Client: The target is a DUF982 domain-containing protein from an unclassified Mesorhizobium.

Target sequence: MNAEDFSSPVFVRRSIYMVQEIANLADAIDFLNDWPEDQQDLIHLAALRACLDACDGQKPLSAARHAFLDFAKHSEILEDPMSAMKWIAACKKARA

Starting minibinder: DDIDAYLKKHLFALLSNPKLFRGFGFDSKDYDVVELFFSLIPKEDENGKEITYEIAGELILLPKKRKRKGRFYFSISLEDILAIVAA

This is the structural model for those sequences.
């Protein structure tokens, strides 16, 4: 099922140099499914379940986004929105 | 401008290097690069003197086992690029 867009993207750090844009349920589910198996704890499961339930219409999209945010904070990969906007602005100039 | 084109060509090769992908947290065997855009951003001291470069860009990757592209943004100093590639 194609996921609806989040109210605003979530940005997650892939390294000290790179962030990934998580803009919708499909992005979140793909990220959660690729998460290392030995790190898939209860918070990871809760986030994946919330995103899948939102795809099935059993949870609001906002609840799925919140659960993904909690996962990202728990995993210490959540990028600050102000910092993410700085990265995006710099990259938009690089478009040329 | 000829200097800008020369630098961008060399940086494109460096940014496509598998060692740099490992520094970004990716194995290049698992991903195809669909798009790579970047800009050289001069870093200056308080007097406006150019002292180095930051490279900022957008990377669109397609996992080889998937049909959905991922969108990434990066920012890295020239010094760090060279250090990662040399290691």
């Amino acid at each position: 099922m194609n996921a609806e867009d989040f109210s605003s993207p979530v940005f997650v750090r892939r390294s000290i140099y790179m962030v990934q844009e998580i803009a919708n349920l499909a992005d979140a589910i793909d990220f959660l499914n690729d998460w290392p198996e030995d790190q898939q704890d209860l918070i990871h499961l809760a986030a994946l379940r919330a995103c899948l339930d939102a795809c099935d219409g059993q949870k609001p999209l906002s609840a799925a986004r919140h659960a993904f945010l909690d996962f990202a904070k728990h995993s210490e990969i959540l990028e600050d929105p102000m910092s993410a906007m700085k990265w995006i602005a710099a990259c938009k100039k690089a478009r040329a | 401008d000829d200097i800008d084109a020369y630098l961008k060509k060399h940086l494109f090769a460096l940014l496509s290097n598998p060692k740099l992908f490992r520094g970004f947290g990716f194995d290049s065997k698992d991903y195809d690069v669909v798009e790579l855009f970047f800009s050289l951003i001069p870093k200056e001291d308080e007097n406006g003197k150019e002292i180095t470069y930051e490279i900022a860009g957008e990377l669109i990757l397609l996992p080889k086992k998937r049909k959905r592209k991922g969108r990434f943004y990066f920012s890295i100093s020239l010094e760090d690029i060279l250090a990662i590639v040399a290691a």

Consultant: Every structure and binding effect here is a computer prediction, not a measurement.

Client: What do R68→W, R71→Y and F72→Y do to the binder?

Consultant: These strand residues all touch the target: R68 lies against A26 and forms salt bridges with D27 and D30, R71 pairs with E21 through backbone and charge, and F72 rests on R14, M18 and Q20. The modelled interface deteriorates, so the starting design remains the parent sequence. Y72 adds a hydrogen bond to the target's Q20, but both arginines' salt bridges vanish. Aromatic rings probably make poor replacements for positive charge beside these acids.

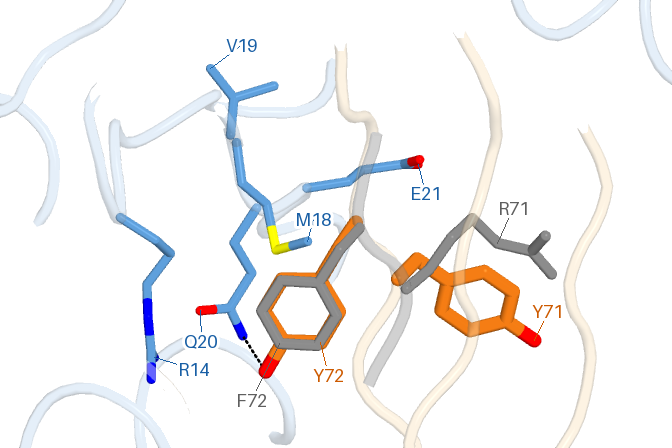
Binder substitutions F72→Y and R71→Y near the target's R14, M18, Q20 and E21, with old side chains gray, new ones orange and target residues blue. The close-ups each come from a single predicted structure, whose polar contacts are dashed; the description keeps to bonds found in a majority of the models.

Client: What about F24→I, F38→Y and D80→F?

Consultant: F24 covers the target's Y17 and M18, F38 grazes its A94, and D80 hydrogen-bonds to its Y17. Computed binding goes down. I24 gains a backbone bond to the target's S15 but leaves M18, F80 cannot keep the hydrogen bond, and binder I84 loses Y17. A looser hold around that tyrosine may be responsible.

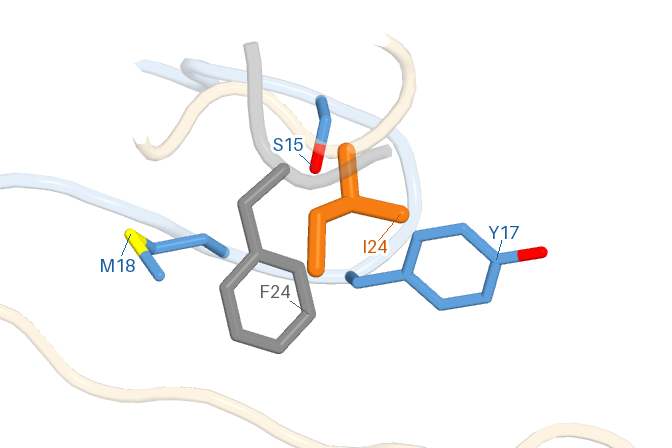
F24→I beside the target's S15, Y17 and M18.

Client: And F26→L alone?

Consultant: F26 sits in a loop against the target's R14 and M18. The predicted effect is positive, and L26 enters the parent sequence. Leucine keeps both contacts, while binder G23 gains a backbone hydrogen bond to the target's S15. The smaller side chain may let this segment settle closer.

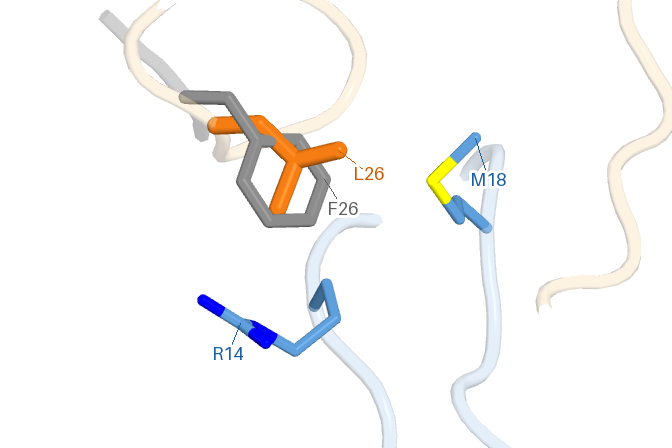
F26→L with the target's R14 and M18.

Client: How do L59→K, R68→K and R71→W fare?

Consultant: L59 brushes the target's M18. R68 reaches its N24, A26, D27 and D30, while R71 pairs with its E21, near the similarly charged R95. The modelled interface deteriorates sharply, leaving no reliable bound arrangement. Tryptophan cannot form a salt bridge and lysine offers fewer hydrogen bonds than arginine, but the individual effects cannot be separated.

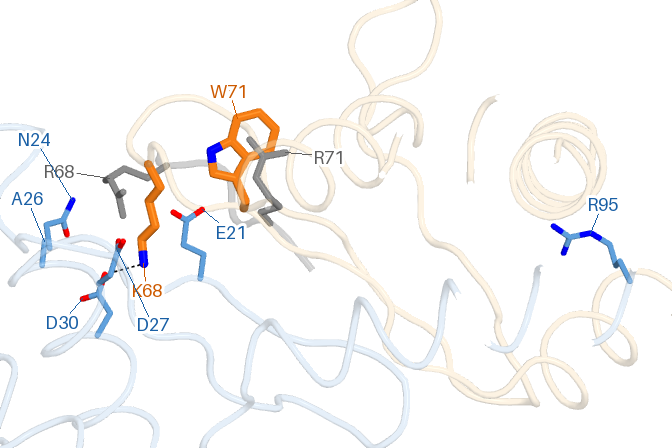
R71→W and R68→K with the target's E21, N24, D27, D30 and R95.

Client: What happens with G23→A, E58→L and P63→N?

Consultant: G23 has its backbone bond to the target's S15, E58 touches its C91 and forms a salt bridge with its R95, and P63 has no lasting contact. Computed binding goes up, and all three join the parent sequence. A23 adds packing against the target's Y17, L58 keeps C91, and N63 hydrogen-bonds to D34. Those gains, perhaps with alanine steadying its helix, seem to outweigh losing the salt bridges to the target's R95 and, from binder R66, to D30. No single substitution can take the credit.

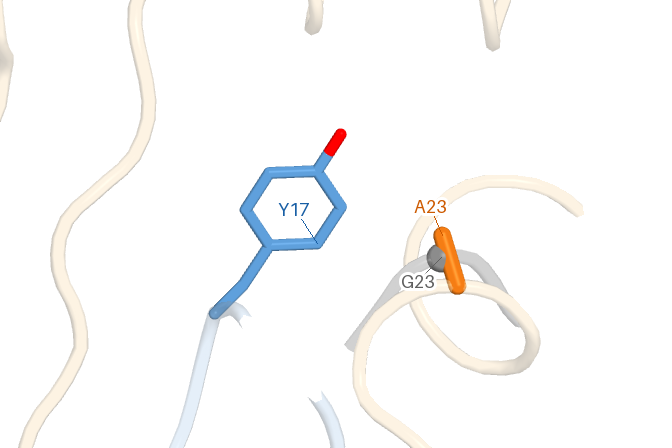
G23→A next to the target's Y17.

Client: Suppose the candidate has F24→W, S39→A and Y73→N?

Consultant: F24 contacts the target's S15, Y17 and M18, and S39 hydrogen-bonds to its A90 backbone. Y73 nestles among the target's F11, V19, W87, I88 and C91, pairs with V19's backbone and hydrogen-bonds to E21. The predicted effect is strongly negative, with no dependable placement on the target. Small, polar asparagine probably leaves that hydrophobic pocket unfilled, though the other substitutions may contribute.

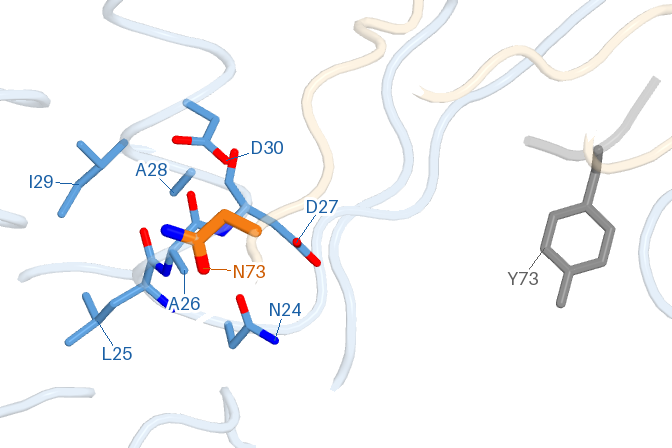
Y73→N, overlaid on the parent's pose, with target residues N24 through D30.

Client: What about F37→E, K49→G and S75→A?

Consultant: F37 leans on the target's A94 and R95, K49 makes no consistent contact, and S75 pairs with the backbone of the target's Y17. Computed binding holds about level, so the parent stays. E37 forms a salt bridge with the target's R95, and A75 keeps the pairing while touching W87. Binder L58 loses C91 and binder R68 loses D27, so gains and losses may cancel.

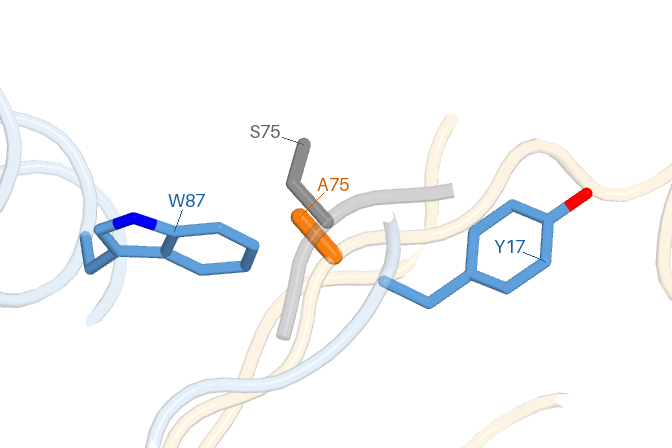
S75→A with the target's Y17 and W87.

Client: And F37→E by itself?

Consultant: This again removes the ring from the target's A94 and R95. The predicted effect is neutral. Here E37 only skims the target's C91, without a salt bridge, while binder S39 and F74 pick up A94 and M18 respectively. The ring appears dispensable.

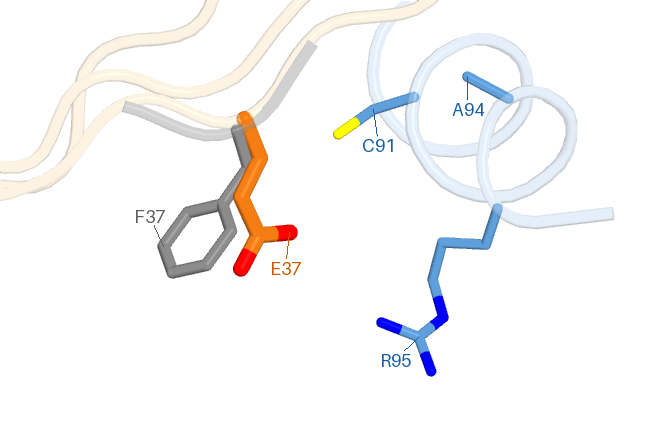
F37→E near the target's C91, A94 and R95.

Client: What follows from R68→F, F72→S and Y73→V?

Consultant: R68 pairs with the target's D27 and D30, F72 covers its M18 and Q20, and Y73 fills the pocket by its F11 and W87. Computed binding goes down steeply, and no trustworthy complex emerges. Removing charge and hydrophobic bulk together from one strand is probably too much.

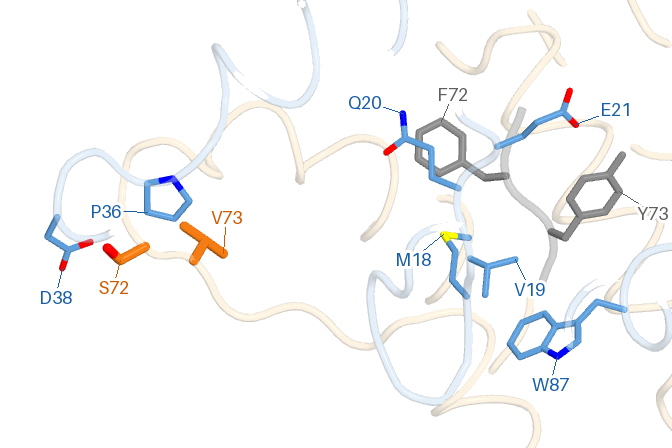
Y73→V and F72→S, overlaid on the parent's pose, with target residues including M18, V19, Q20 and W87.

Client: Does F72→V alone make a difference?

Consultant: The ring lies across the target's M18 and Q20. With valine, the modelled interface deteriorates. Both contacts survive, and binder L26 and Y31 even reach the target's R14, so the contacts alone don't explain it. Valine may simply cover less surface.

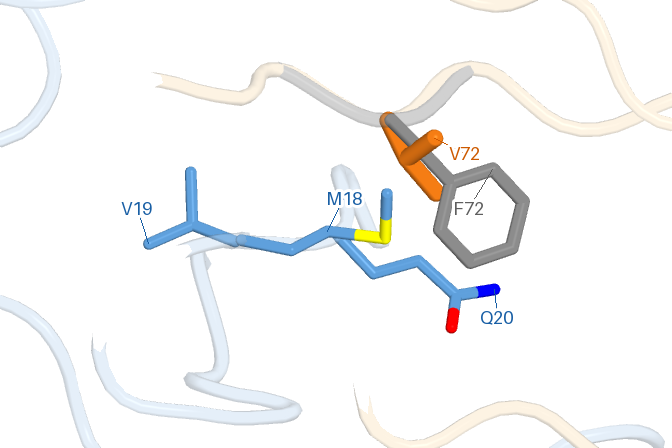
F72→V against the target's M18, V19 and Q20.

Client: And its neighbor, Y73→I?

Consultant: Y73 occupies the target's hydrophobic pocket and hydrogen-bonds to its E21. Computed binding is essentially unchanged, and the parent keeps tyrosine. Isoleucine retains the target's F11, V19 and W87 and the backbone pairing, but gives up I88, C91 and E21. A sizeable hydrophobic side chain seems sufficient, even without a ring.

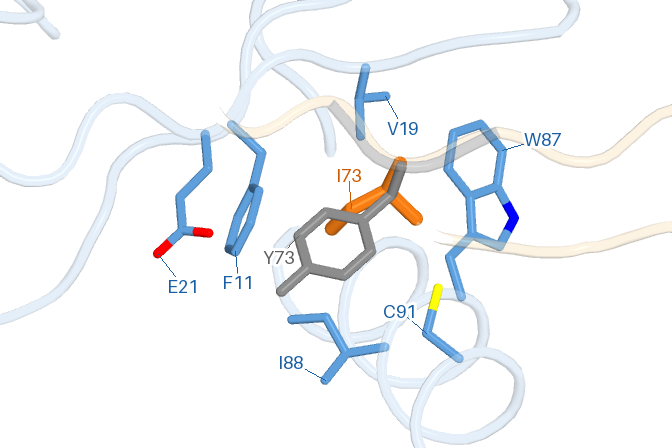
Y73→I among the target's F11, V19, E21, W87, I88 and C91.

Client: What does S39→K do?

Consultant: S39 hydrogen-bonds to the backbone of the target's A90. The modelled interface neither improves nor deteriorates appreciably. Lysine lies along the target's K93 and A94 instead, apparently an even trade for that bond.

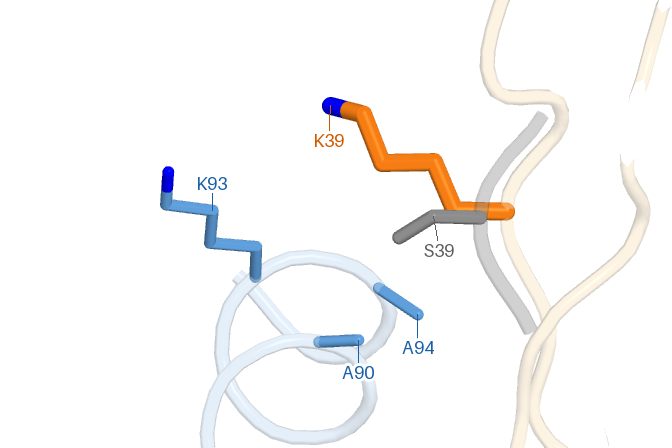
S39→K beside the target's A90, K93 and A94.

Client: And S39→Q?

Consultant: It replaces the same serine bonded to the target's A90, and the predicted effect is negligible. Glutamine rests against the target's K93. This position seems to have room for longer polar side chains, but the parent keeps serine.

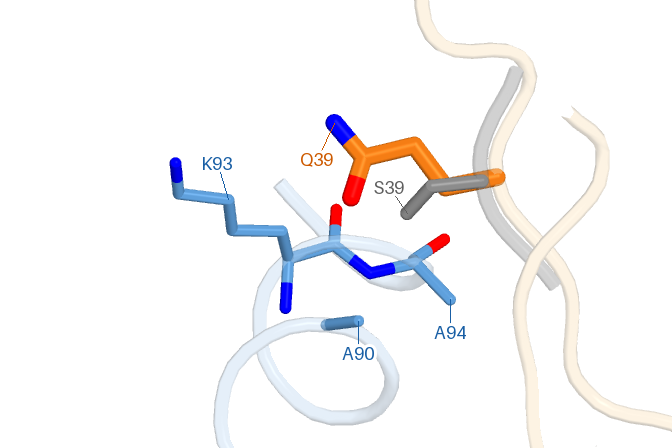
S39→Q beside the target's A90, K93 and A94.

Client: How about L26→Y, F72→W and F74→E?

Consultant: L26 touches the target's M18, F72 covers its M18 and Q20, and F74 lightly contacts its Y17, M18 and W87. Computed binding goes down a long way. W72 adds the target's R14 and E74 touches M18, but Y26 hardly reaches M18 and binder S39 loses its bond to A90. Placing a charge in these hydrophobic surroundings is a plausible cost, as is crowding by the larger rings.

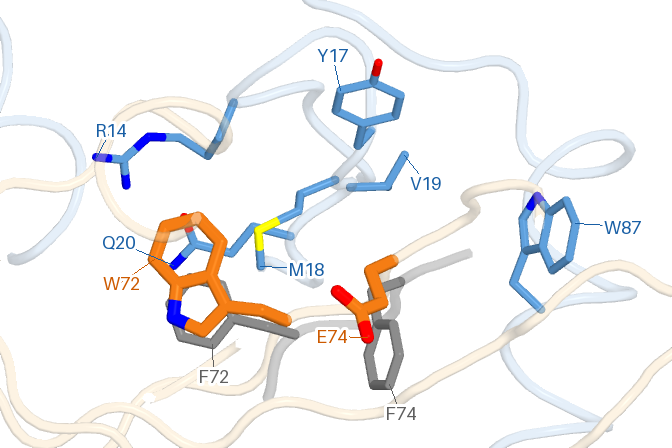
F72→W and F74→E with the target's R14, Y17, M18, Q20 and W87.

Client: What about L58→Q, R66→T and Y73→F?

Consultant: L58 touches the target's C91, R66 lies against its D30 and forms a salt bridge with its D34, and Y73 fills the pocket. The modelled interface is much the same, so none is adopted. F73 keeps the pocket contacts without the bond to the target's E21, Q58 loses contact, and T66 retains only D30. Binder N63 and R68 also lose their links to D34 and D27 respectively, suggesting that some of these polar contacts are expendable.

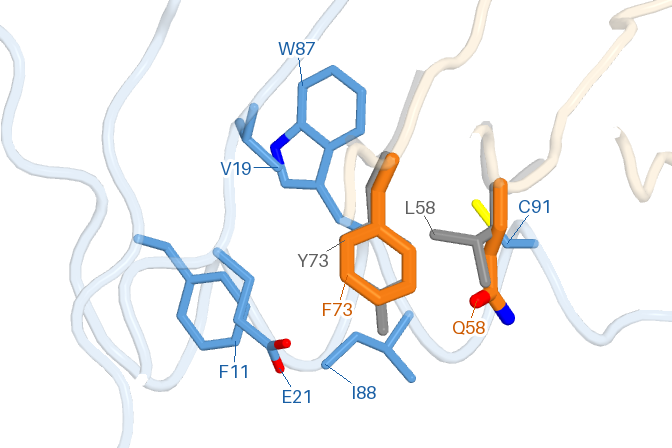
Y73→F and L58→Q with the target's F11, V19, E21, W87, I88 and C91.

Client: What do F24→K, G25→W and L26→E give?

Consultant: F24 and G25 make backbone bonds to the target's S15 and R14 respectively, while F24 and L26 cover its M18 and F24 its Y17. The predicted effect is heavily negative. None of the new residues holds a stable contact, and binder A23 and S39 lose theirs too. Charges suit this hydrophobic patch poorly, and replacing glycine may distort the loop.

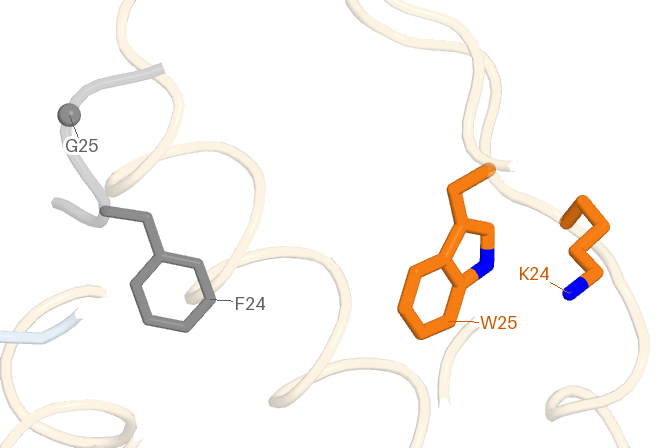
F24→K and G25→W, with the parent overlaid on the candidate's pose and no target residue near enough to draw.

Client: And L26→I?

Consultant: L26 rests on the target's M18. Computed binding barely moves, so leucine stays. Isoleucine touches the target's M18 and R14, consistent with a medium-sized aliphatic side chain suiting this spot.

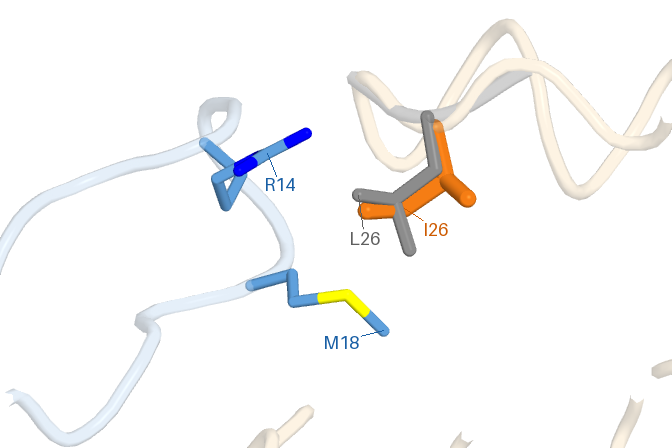
L26→I with the target's R14 and M18.

Client: What about I41→F?

Consultant: I41 is a strand residue that only grazes the target's A90. The modelled interface deteriorates severely, with no credible bound position. So light a contact doesn't explain that; the ring may clash with the target or disturb the binder's own packing.

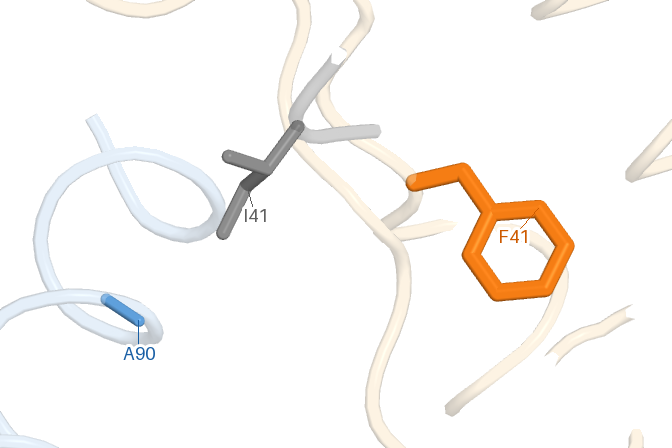
I41→F, overlaid on the parent's pose, near the target's A90.

Client: And G57→Q?

Consultant: G57, also in a strand, just meets the target's C91. Computed binding goes down drastically, and the binder finds no convincing fit. Glycine probably leaves space that glutamine would fill, keeping the sheet from lying close to the target's helix.

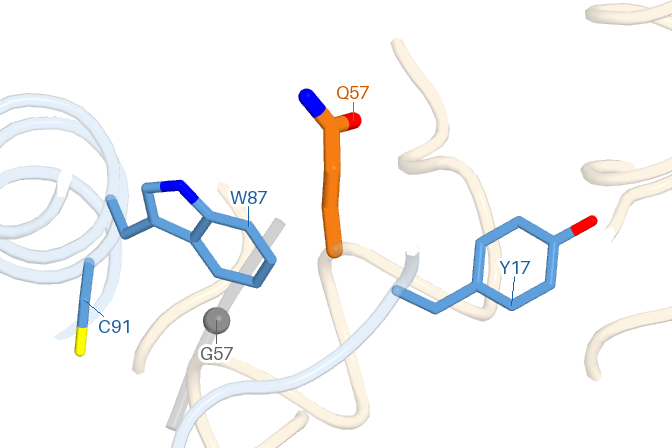
G57→Q, overlaid on the parent's pose, with the target's Y17, W87 and C91.

Client: Which design comes out best overall?

Consultant: The parent sequence carrying G23→A, F26→L, E58→L and P63→N. Its modelled interface improves on the starting one and is predicted with confidence.

Final sequence: DDIDAYLKKHLFALLSNPKLFRAFGLDSKDYDVVELFFSLIPKEDENGKEITYEIAGLLILLNKKRKRKGRFYFSISLEDILAIVAA

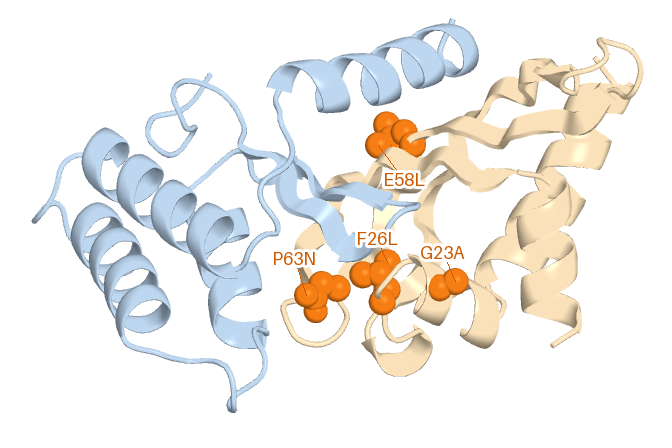
The whole final complex, with the target pale blue, the binder pale orange and side chains that differ from the start as orange spheres.

Client: What does this target want from a binder?

Consultant: The predictions favor a strand whose backbone pairs with the target's E21, V19 and Y17, here through binder positions 71, 73 and 75. Along it, they favor phenylalanine at 72 over the target's M18 and Q20, and a substantial hydrophobic residue at 73, whether tyrosine, phenylalanine or isoleucine, in the pocket by F11 and W87.

They also favor a compact, nonpolar stretch against the target's R14, S15, Y17 and M18: binder A23, F24, G25 and leucine or isoleucine at 26, with D80 bonding to Y17. Arginines at 68 and 71 suit the target's D27, D30 and E21. Apart from position 26, the evidence for these comes from combined substitutions.

Binder positions 37 and 39 appear tolerant. The predictions argue against shrinking F72 to valine, against adding bulk at I41 or G57 despite their faint contacts, and, less certainly, against placing charges on the hydrophobic patch around the target's Y17 and M18.